The target is an HTH gntR-type domain-containing protein from Mycoplasmatota, or possibly one domain of it.

Target sequence: MRIKSHIEHLIHAGAFLEGEALPSVRKIALDMGVNPNTVMKSYQSLERDGLIEIIPKKGAFVKSFQSINHPKLKELDSIINQLKLDYSSDDIIKYIQSLLGGNKK

The binder is a 121-residue nanobody, numbered sequentially along its chain.

Starting sequence: QVQLVESGGGLVQAGGSLRLSCAASGYTLSNYDVGWFRQAPGKEREGVAAMYISEGLTLYADSVKGRFTISRDKGKNTVYLQMDSLKPEDTATYYCAASRGKSLRSSGAQWGQGTQVTVSS

Modelled complex:
């Protein structure tokens, strides 16, 4: 539903830090007057897409990019480590931010 | 006596805009979840918008999504509801609410006395 796409957009826009909690299913359902199953289905869809992790009895949390462990991320790690030999971390960060379209705060 | 005070309600033509304000008396709402609710005559009070401060998440009822925007000032003691593209079915008394950690509908939540919004066709 609309909750899924809204949270997905925010995650992709960088509005959440790694490991940040989402509000509980019950709290949203009570506040907004919606069925808890609808909120849970949205969270389960986000988890299926790899954007969050639902930990029973603890809550729903935004996944870190590294917890996905993609082969391209390992290649990126190697490249970043090599660049750090010649460039400061700040310079590398600026470069990556310019590549990503300036989504910096 | 009064800890949250809404203002900015009134009569407006369909398609128009209003901005509601909710001021916390004498302190900031920096650690509070905040929300707007509305109640039309003979109807149950319904959630319109919520801002979950710890999670940094804002949610809207489907009936108002894309038309209403909840926000708060940098001092975090005033909450706003910008209402655009108003329809007659938006006519209601609007209440702001604030709560720390629990649901905005919980017994510990704080509520204003409400402000009337009337949208004429």
């Amino acid at each position: 539903m609309r909750i899924k796409s809204h949270i997905e957009h925010l995650i992709h826009a960088g509005a959440f830090l790694e490991g940040e909690a989402l509000p509980s299913v019950r709290k949203i359902a009570l506040d907004m007057g919606v069925n808890p199953n609808t909120v849970m289905k949205s969270y389960q869809s986000l988890e299926r897409d790899g954007l969050i992790e639902i930990i029973p009895k603890k809550g729903a949390f935004v996944k870190s990019f590294q917890s996905i462990n993609h082969p391209k991320l390992k290649e990126l790690d190697s490249i970043i480590n090599q660049l750090k030999l010649d460039y400061s971390s700040d310079d590398i960060i600026k470069y990556i931010q310019s590549l990503l379209g300036g989504n910096k705060k | 006596q009064v800890q949250l005070v809404e203002s900015g309600g009134g009569l407006v033509q369909a398609g128009g805009s209003l901005r509601l304000s909710c001021a916390a008396s004498g302190y900031t709402l920096s650690n509070y979840d905040v929300g707007w609710f509305r109640q039309a005559p003979g109807k149950e009070r319904e959630g319109v918008a919520a801002m979950y401060i710890s999670e940094g998440l804002t949610l809207y009822a489907d009936s108002v999504k894309g038309r209403f925007t909840i926000s708060r000032d940098k001092g975090k003691n005033t909450v706003y509801l910008q209402m655009d593209s108003l329809k007659p079915e938006d006519t209601a008394t609007y209440y702001c609410a604030a709560s720390r950690g629990k649901s905005l509908r919980s017994s510990g939540a704080q509520w204003g006395q409400g402000t009337q919004v009337t949208v004429s066709s």

The target's site spans helical residues from Ile3 to Leu10 and Lys27 to Met32, with loop residues including Phe16, Glu20 and Pro23. All structures here are computed, and each outcome reflects a predicted interface score rather than a measurement. Every round alters the working design, the best so far, and is compared with it. Substituted residues belong to the binder, and those they touch belong to the target.

What happens with serine in place of Leu59, which rests against the target's Ile28, and alanine in place of Gly101, which grazes Lys27? The variant is inferior by the score and cannot be placed confidently. Small, polar serine may cover Ile28 poorly, though alanine could also be responsible.

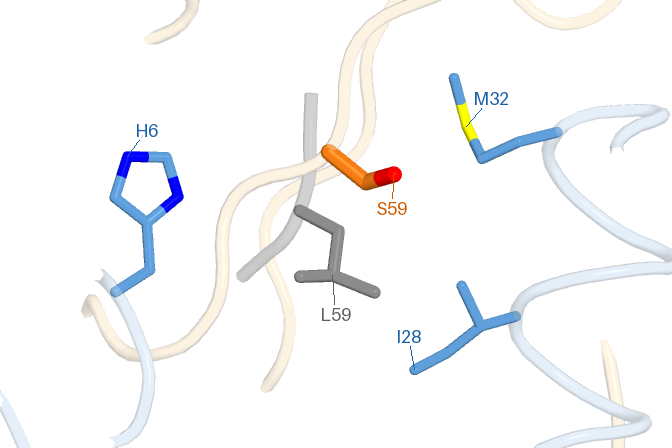
Serine in place of Leu59 near His6, Ile28 and Met32, with the old side chain gray, the new one orange and target residues blue. The close-ups each come from a single predicted structure, whose polar contacts are dashed; only those that persist from model to model count as bonds in the text.

Leu57 in CDR2 contacts the target's Ile7 and Pro23, and Leu59 contacts Ile28. How does isoleucine in place of each fare? By the score, the pair is inferior. No reliable pose emerges, so contacts cannot explain why such conservative substitutions lose ground.

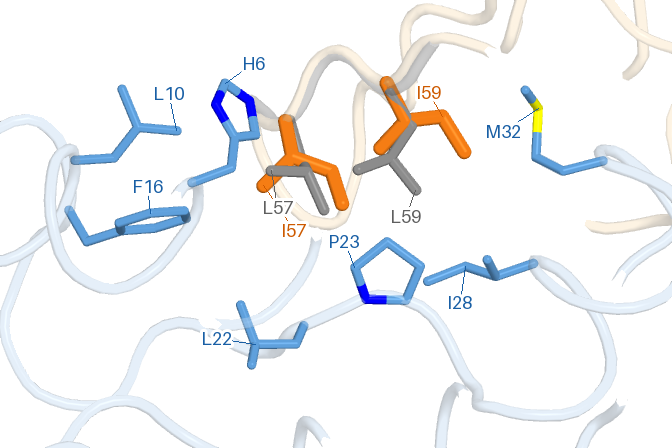
Isoleucines at 57 and 59, overlaid on the earlier pose near Leu10, Pro23 and Ile28.

Glu55 lies against the target's Leu22 and Pro23, while Leu104 in CDR3 touches Asp31 and hydrogen-bonds to it through the backbone. What about glycine in place of Glu55 and phenylalanine in place of Leu104? This variant is far superior by the score and becomes the working design. Phe104 keeps the same contacts, Gly55 makes a backbone hydrogen bond to Glu20, and the binder's Ser54 now bonds to Glu20 and the Ala21 backbone. Removing an acid near Glu20 may let CDR2 settle closer, although neither substitution is tested alone.

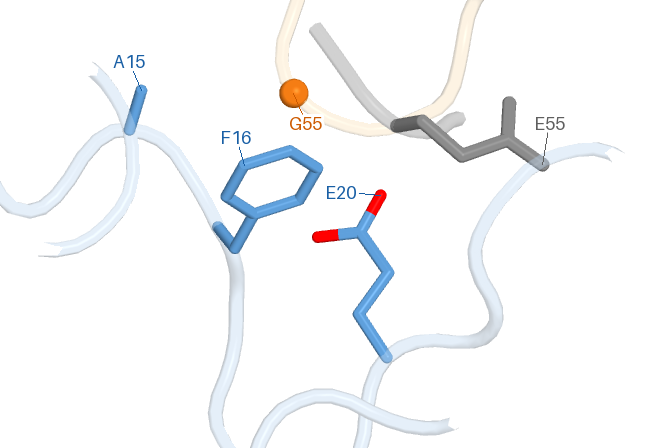
Glycine in place of Glu55 near Ala15, Phe16 and Glu20, with the old binder overlaid on the new pose.

Tyr52 sits against the target's Pro23, Lys27 and Ile28 and hydrogen-bonds to Asp31, which Phe104 also touches. What follows from tryptophan in place of Tyr52 and leucine in place of Phe104? The result is far inferior by the score, with no dependable pose. The starting design accommodated Leu104, so suspicion falls on tryptophan, which is bulkier than tyrosine and lacks its hydroxyl.

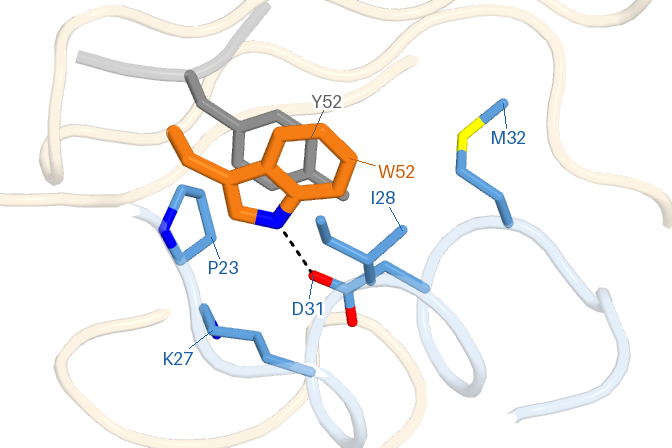
Tryptophan in place of Tyr52 near Pro23, Lys27, Ile28 and Asp31.

How does the design respond to glutamate in place of that same Tyr52, with asparagine in place of Ser54, the partner of Glu20 and Ala21? It is far inferior by the score, and its placement is uncertain. Glutamate probably sacrifices the ring's packing while bringing negative charge toward the target's Asp31.

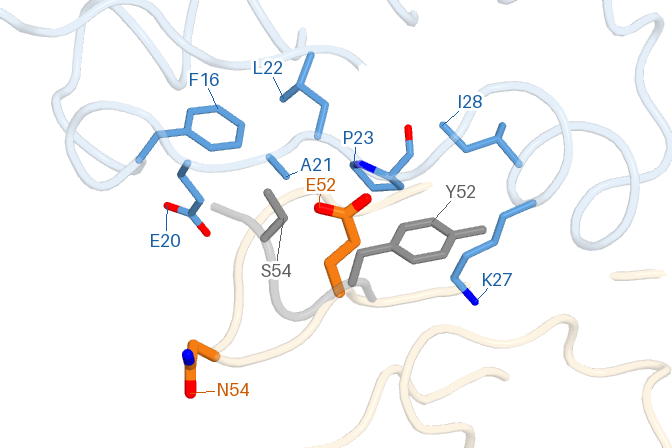
Glutamate at 52 and asparagine at 54, overlaid on the earlier pose near Glu20, Pro23 and Ile28.

Leu57 now touches the target's His6, Ile7, Leu10 and Pro23, while Gly101 skims Lys27. What do proline in place of Leu57 and tryptophan in place of Gly101 do? The score marks the variant as far inferior, and no trustworthy complex is predicted. Proline may distort CDR2, or tryptophan may crowd CDR3.

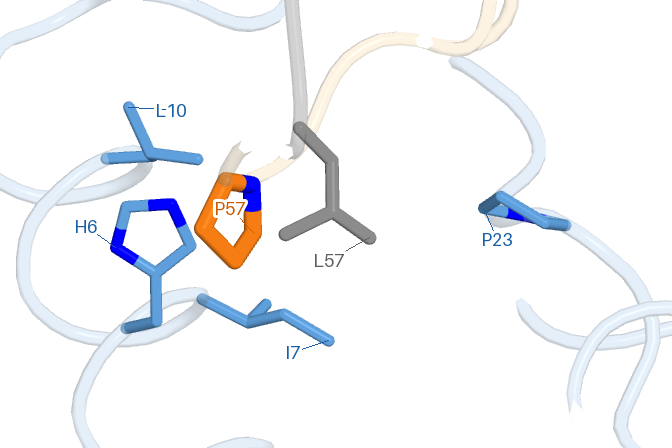
Proline at 57, overlaid on the earlier pose near His6, Ile7, Leu10 and Pro23.

What of proline in place of Ser54, which bonds to Glu20 and Ala21, together with isoleucine in place of Leu57, beside Ile7 and Leu10? The combination is superior by the score and is carried forward. Both new residues reach the target's Phe16, and Ile57 retains Ile7, Leu10 and Pro23. Nonpolar packing, perhaps with a stiffer loop, seems to outweigh the lost hydrogen bonds to Glu20. Ile57 also appeared in an inferior pair, so its neighbors may matter.

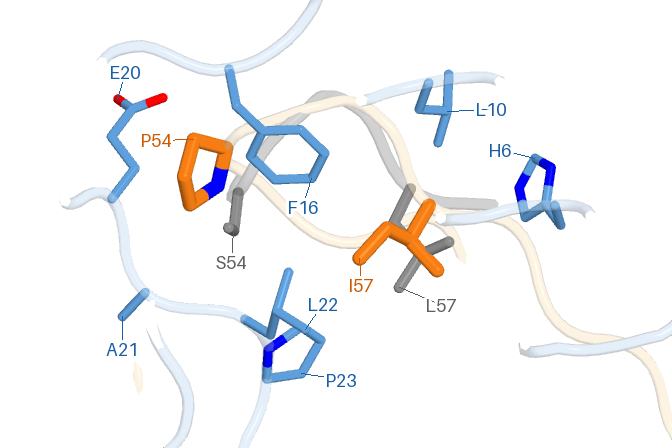
Proline at 54 and isoleucine at 57 near Leu10, Phe16, Glu20 and Pro23.

Gly55 lightly brushes the target's Leu10, Ala15 and Phe16, and Ile57 fills the adjoining nonpolar patch. Where do leucine in place of Gly55 and asparagine in place of Ile57 lead? They give a design far inferior by the score, without a credible pose. The turn may need glycine's flexibility, and a polar amide is probably a poor match for that patch.

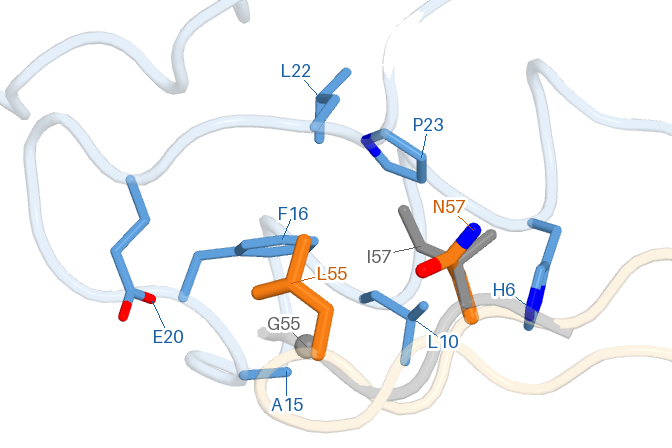
Leucine at 55 and asparagine at 57, overlaid on the earlier pose near Leu10, Phe16 and Pro23.

Ala50 just reaches the target's Met32, and the Gly101 backbone now bonds to Lys27. What is the effect of asparagine in place of Ala50 and proline in place of Gly101? This round's variant is inferior by the score. Asn50 meets Met32 and Pro101 keeps the bond, but the binder's Tyr52 loses Ile28 and Arg105 loses its bond to Asp31. Either substitution may nudge its neighbors out of position.

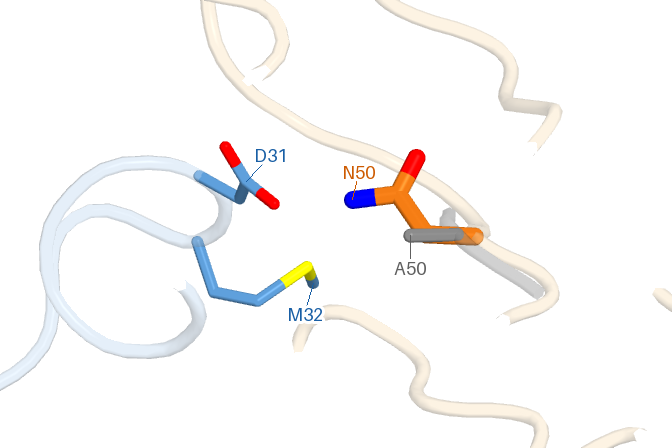
Asparagine in place of Ala50 near Asp31 and Met32.

Phe104 leans on the target's Asp31, and Arg105 bonds to the backbones of Leu30 and Asp31. How do lysine in place of Phe104 and isoleucine in place of Arg105 compare? By the score they are far inferior. Lys104 moves to Leu30, Ile105 takes over the Asp31 contacts, and the binder's Ser103 loses its hydrogen bond to Asp31. CDR3 appears to shift, and new contacts with Lys27 do not compensate.

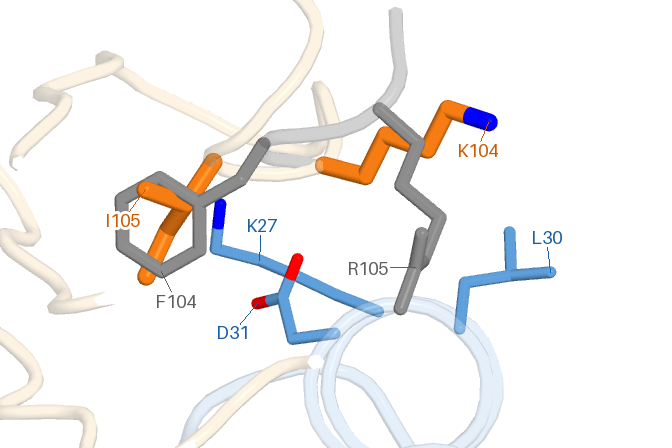
Lysine at 104 and isoleucine at 105 near Lys27, Leu30 and Asp31, with the old binder overlaid on the new pose.

What comes of alanine in place of Leu59, now touching the target's Ile3 and Ile28, and glutamine in place of Phe104, on Asp31? The outcome is far inferior by the score. Ala59 touches Met32 instead of the two isoleucines, and Gln104 makes only glancing contacts, without the backbone bond. Both positions probably need more nonpolar bulk.

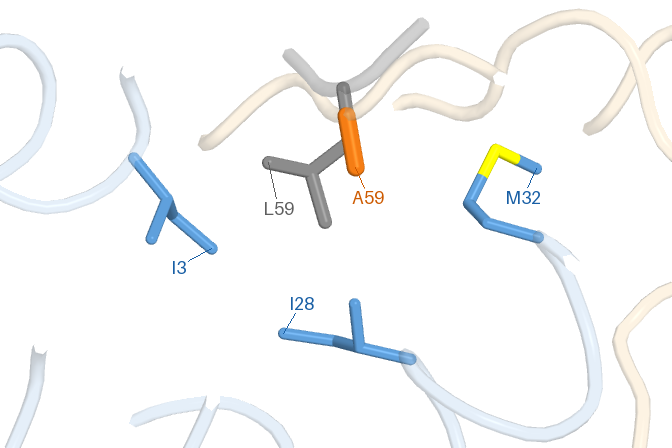
Alanine in place of Leu59 near Ile3, Ile28 and Met32.

Lys102 scarcely meets the target's Lys27, while Arg105 bonds to the Leu30 and Asp31 backbones. What results from glutamate in place of Lys102 and glutamine in place of Arg105? The variant is about level by the score, and the working design stays. Glu102 gains a backbone bond to Lys27, while Gln105 makes only faint contact. Either the effects cancel or neither positive charge matters much.

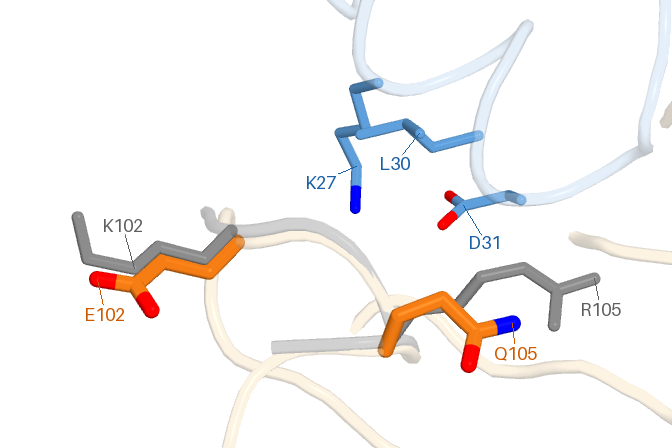
Glutamate at 102 and glutamine at 105 near Lys27, Leu30 and Asp31.

How about glycine in place of Pro54, which lies on the target's Phe16 and Glu20, and arginine in place of Lys102, at the edge of Lys27? This design is far inferior by the score and lacks a convincing pose. Glycine removes the ring's packing and makes three consecutive glycines, which probably loosens CDR2.

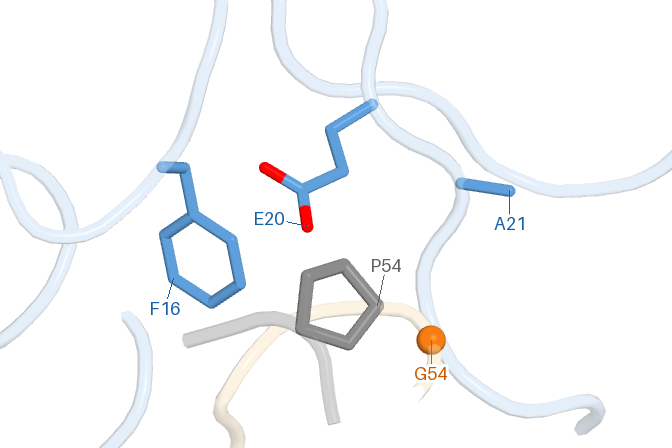
Glycine in place of Pro54 near Phe16, Glu20 and Ala21.

Gly55 sits lightly by the target's Ala15 and Phe16, and Arg105 bonds to Leu30 and Asp31. What do arginine in place of Gly55 and asparagine in place of Arg105 bring? The pair proves far inferior by the score. Arg55 forms a salt bridge with Glu20 and bonds to the Ala15 backbone, but Pro54 loses Phe16, and Asn105 bonds only to Leu30. The added polar contacts may come at the cost of a close fit.

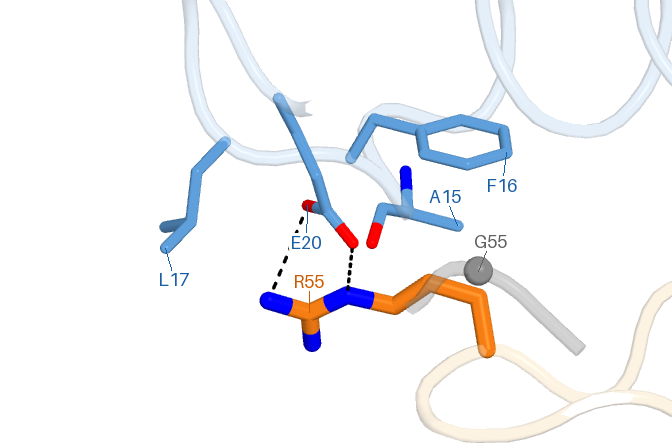
Arginine in place of Gly55 near Ala15, Phe16 and Glu20.

Ser103 touches the target's Leu30 and hydrogen-bonds to Asp31, while Pro54 rests on Phe16 and Glu20. What happens with tryptophan in place of both? The variant is far inferior by the score, with no secure placement. Either large ring may be too bulky, and Ser103's hydroxyl is gone.

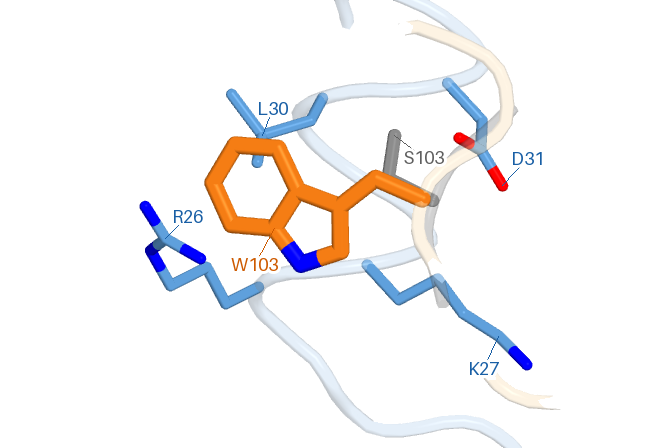
Tryptophan at 103, overlaid on the earlier pose near Lys27, Leu30 and Asp31.

How does the design fare with isoleucine in place of Leu59, against the target's Ile3 and Ile28, and phenylalanine in place of Arg105, bonded to Leu30 and Asp31? It is superior by the score and becomes the working design. Ile59 keeps both contacts and adds Met32, while Phe105 lies against Leu30 and Asp31. Broader nonpolar coverage is a plausible reason, though the credit cannot be divided. Isoleucines at 57 and 59 were inferior together earlier, which suggests that they depend on the surrounding loops.

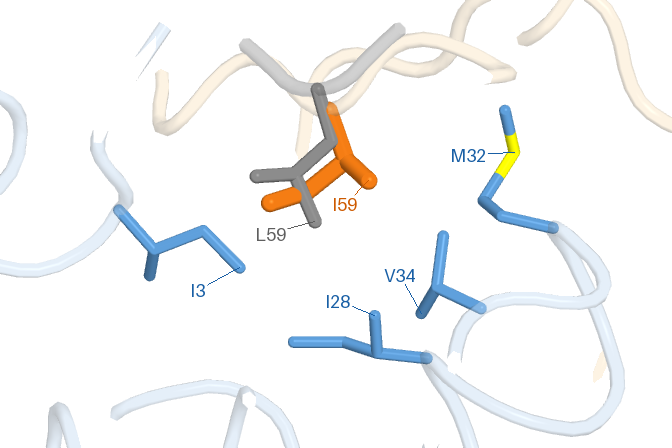
Isoleucine in place of Leu59 near Ile3, Ile28, Met32 and Val34.

What follows from methionine in place of Pro54, on the target's Phe16 and Glu20, and aspartate in place of Lys102, which grazes Lys27? By the score the result is far inferior, and the pose is unreliable. An acid at 102 was tolerated in another pair, so losing proline's compact ring is the likelier cause.

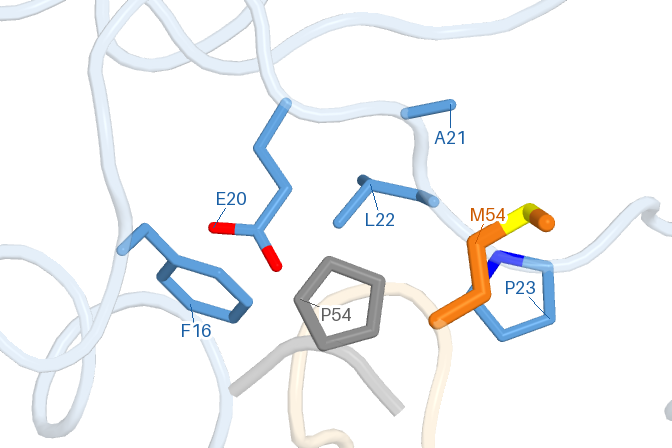
Methionine in place of Pro54 near Phe16, Glu20 and Pro23.

Tyr52 contacts the target's Pro23, Lys27, Ile28 and Asp31, while Gly56 skims His6 and Leu10. What about valine in place of Tyr52 and serine in place of Gly56? This variant is far inferior by the score and cannot be positioned with confidence. Valine lacks tyrosine's reach and hydroxyl, and serine may strain the turn.

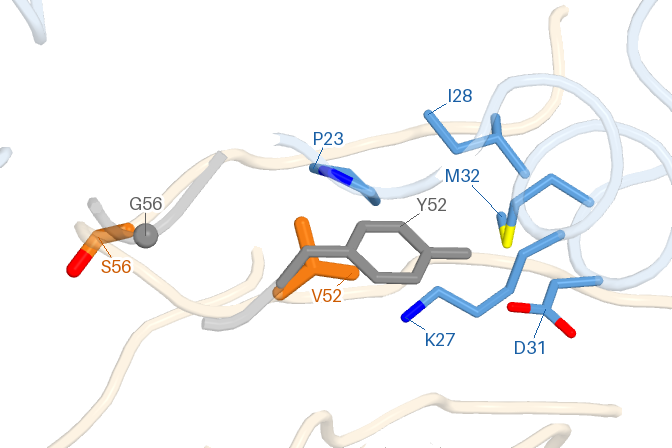
Valine at 52 and serine at 56, overlaid on the earlier pose near Pro23, Ile28 and Asp31.

The best design overall carries Pro54, Gly55, Ile57, Ile59, Phe104 and Phe105. It is far superior to the start by the score, and its predicted interface is confident.

Final sequence: QVQLVESGGGLVQAGGSLRLSCAASGYTLSNYDVGWFRQAPGKEREGVAAMYIPGGITIYADSVKGRFTISRDKGKNTVYLQMDSLKPEDTATYYCAASRGKSFFSSGAQWGQGTQVTVSS

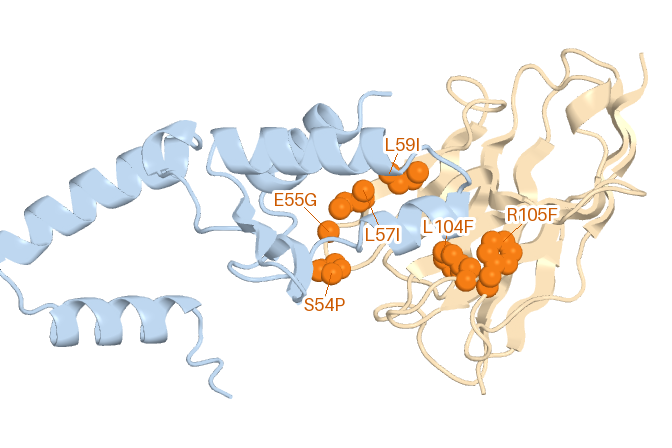
The final complex, with the target pale blue, the binder pale orange and side chains that differ from the start as orange spheres.

The predictions favor a binder whose CDR2 covers the target's nonpolar surface: compact Pro54 on Phe16, Ile57 among Ile7, Leu10, Phe16 and Pro23, and Ile59 across Ile3, Ile28 and Met32, with glycines kept at 55 and 56. They favor tyrosine at 52, whose ring spans Pro23 to Ile28 while its hydroxyl can bond to Asp31. In CDR3, they favor small Gly101, a hydroxyl at 103 for Asp31, and phenylalanines at 104 and 105 around Leu30 and Asp31. The binder's Asp33 salt bridge to Lys27 and Thr58 bonds to His6 complete the modelled interface, though neither is varied.

Because substitutions come in pairs, the cautions are inferences. The predictions disfavor replacing Tyr52, putting bulk at 54 or 55, and using small or polar side chains at 57, 59 or 104. They also suggest that a new salt bridge is a poor trade for close nonpolar packing.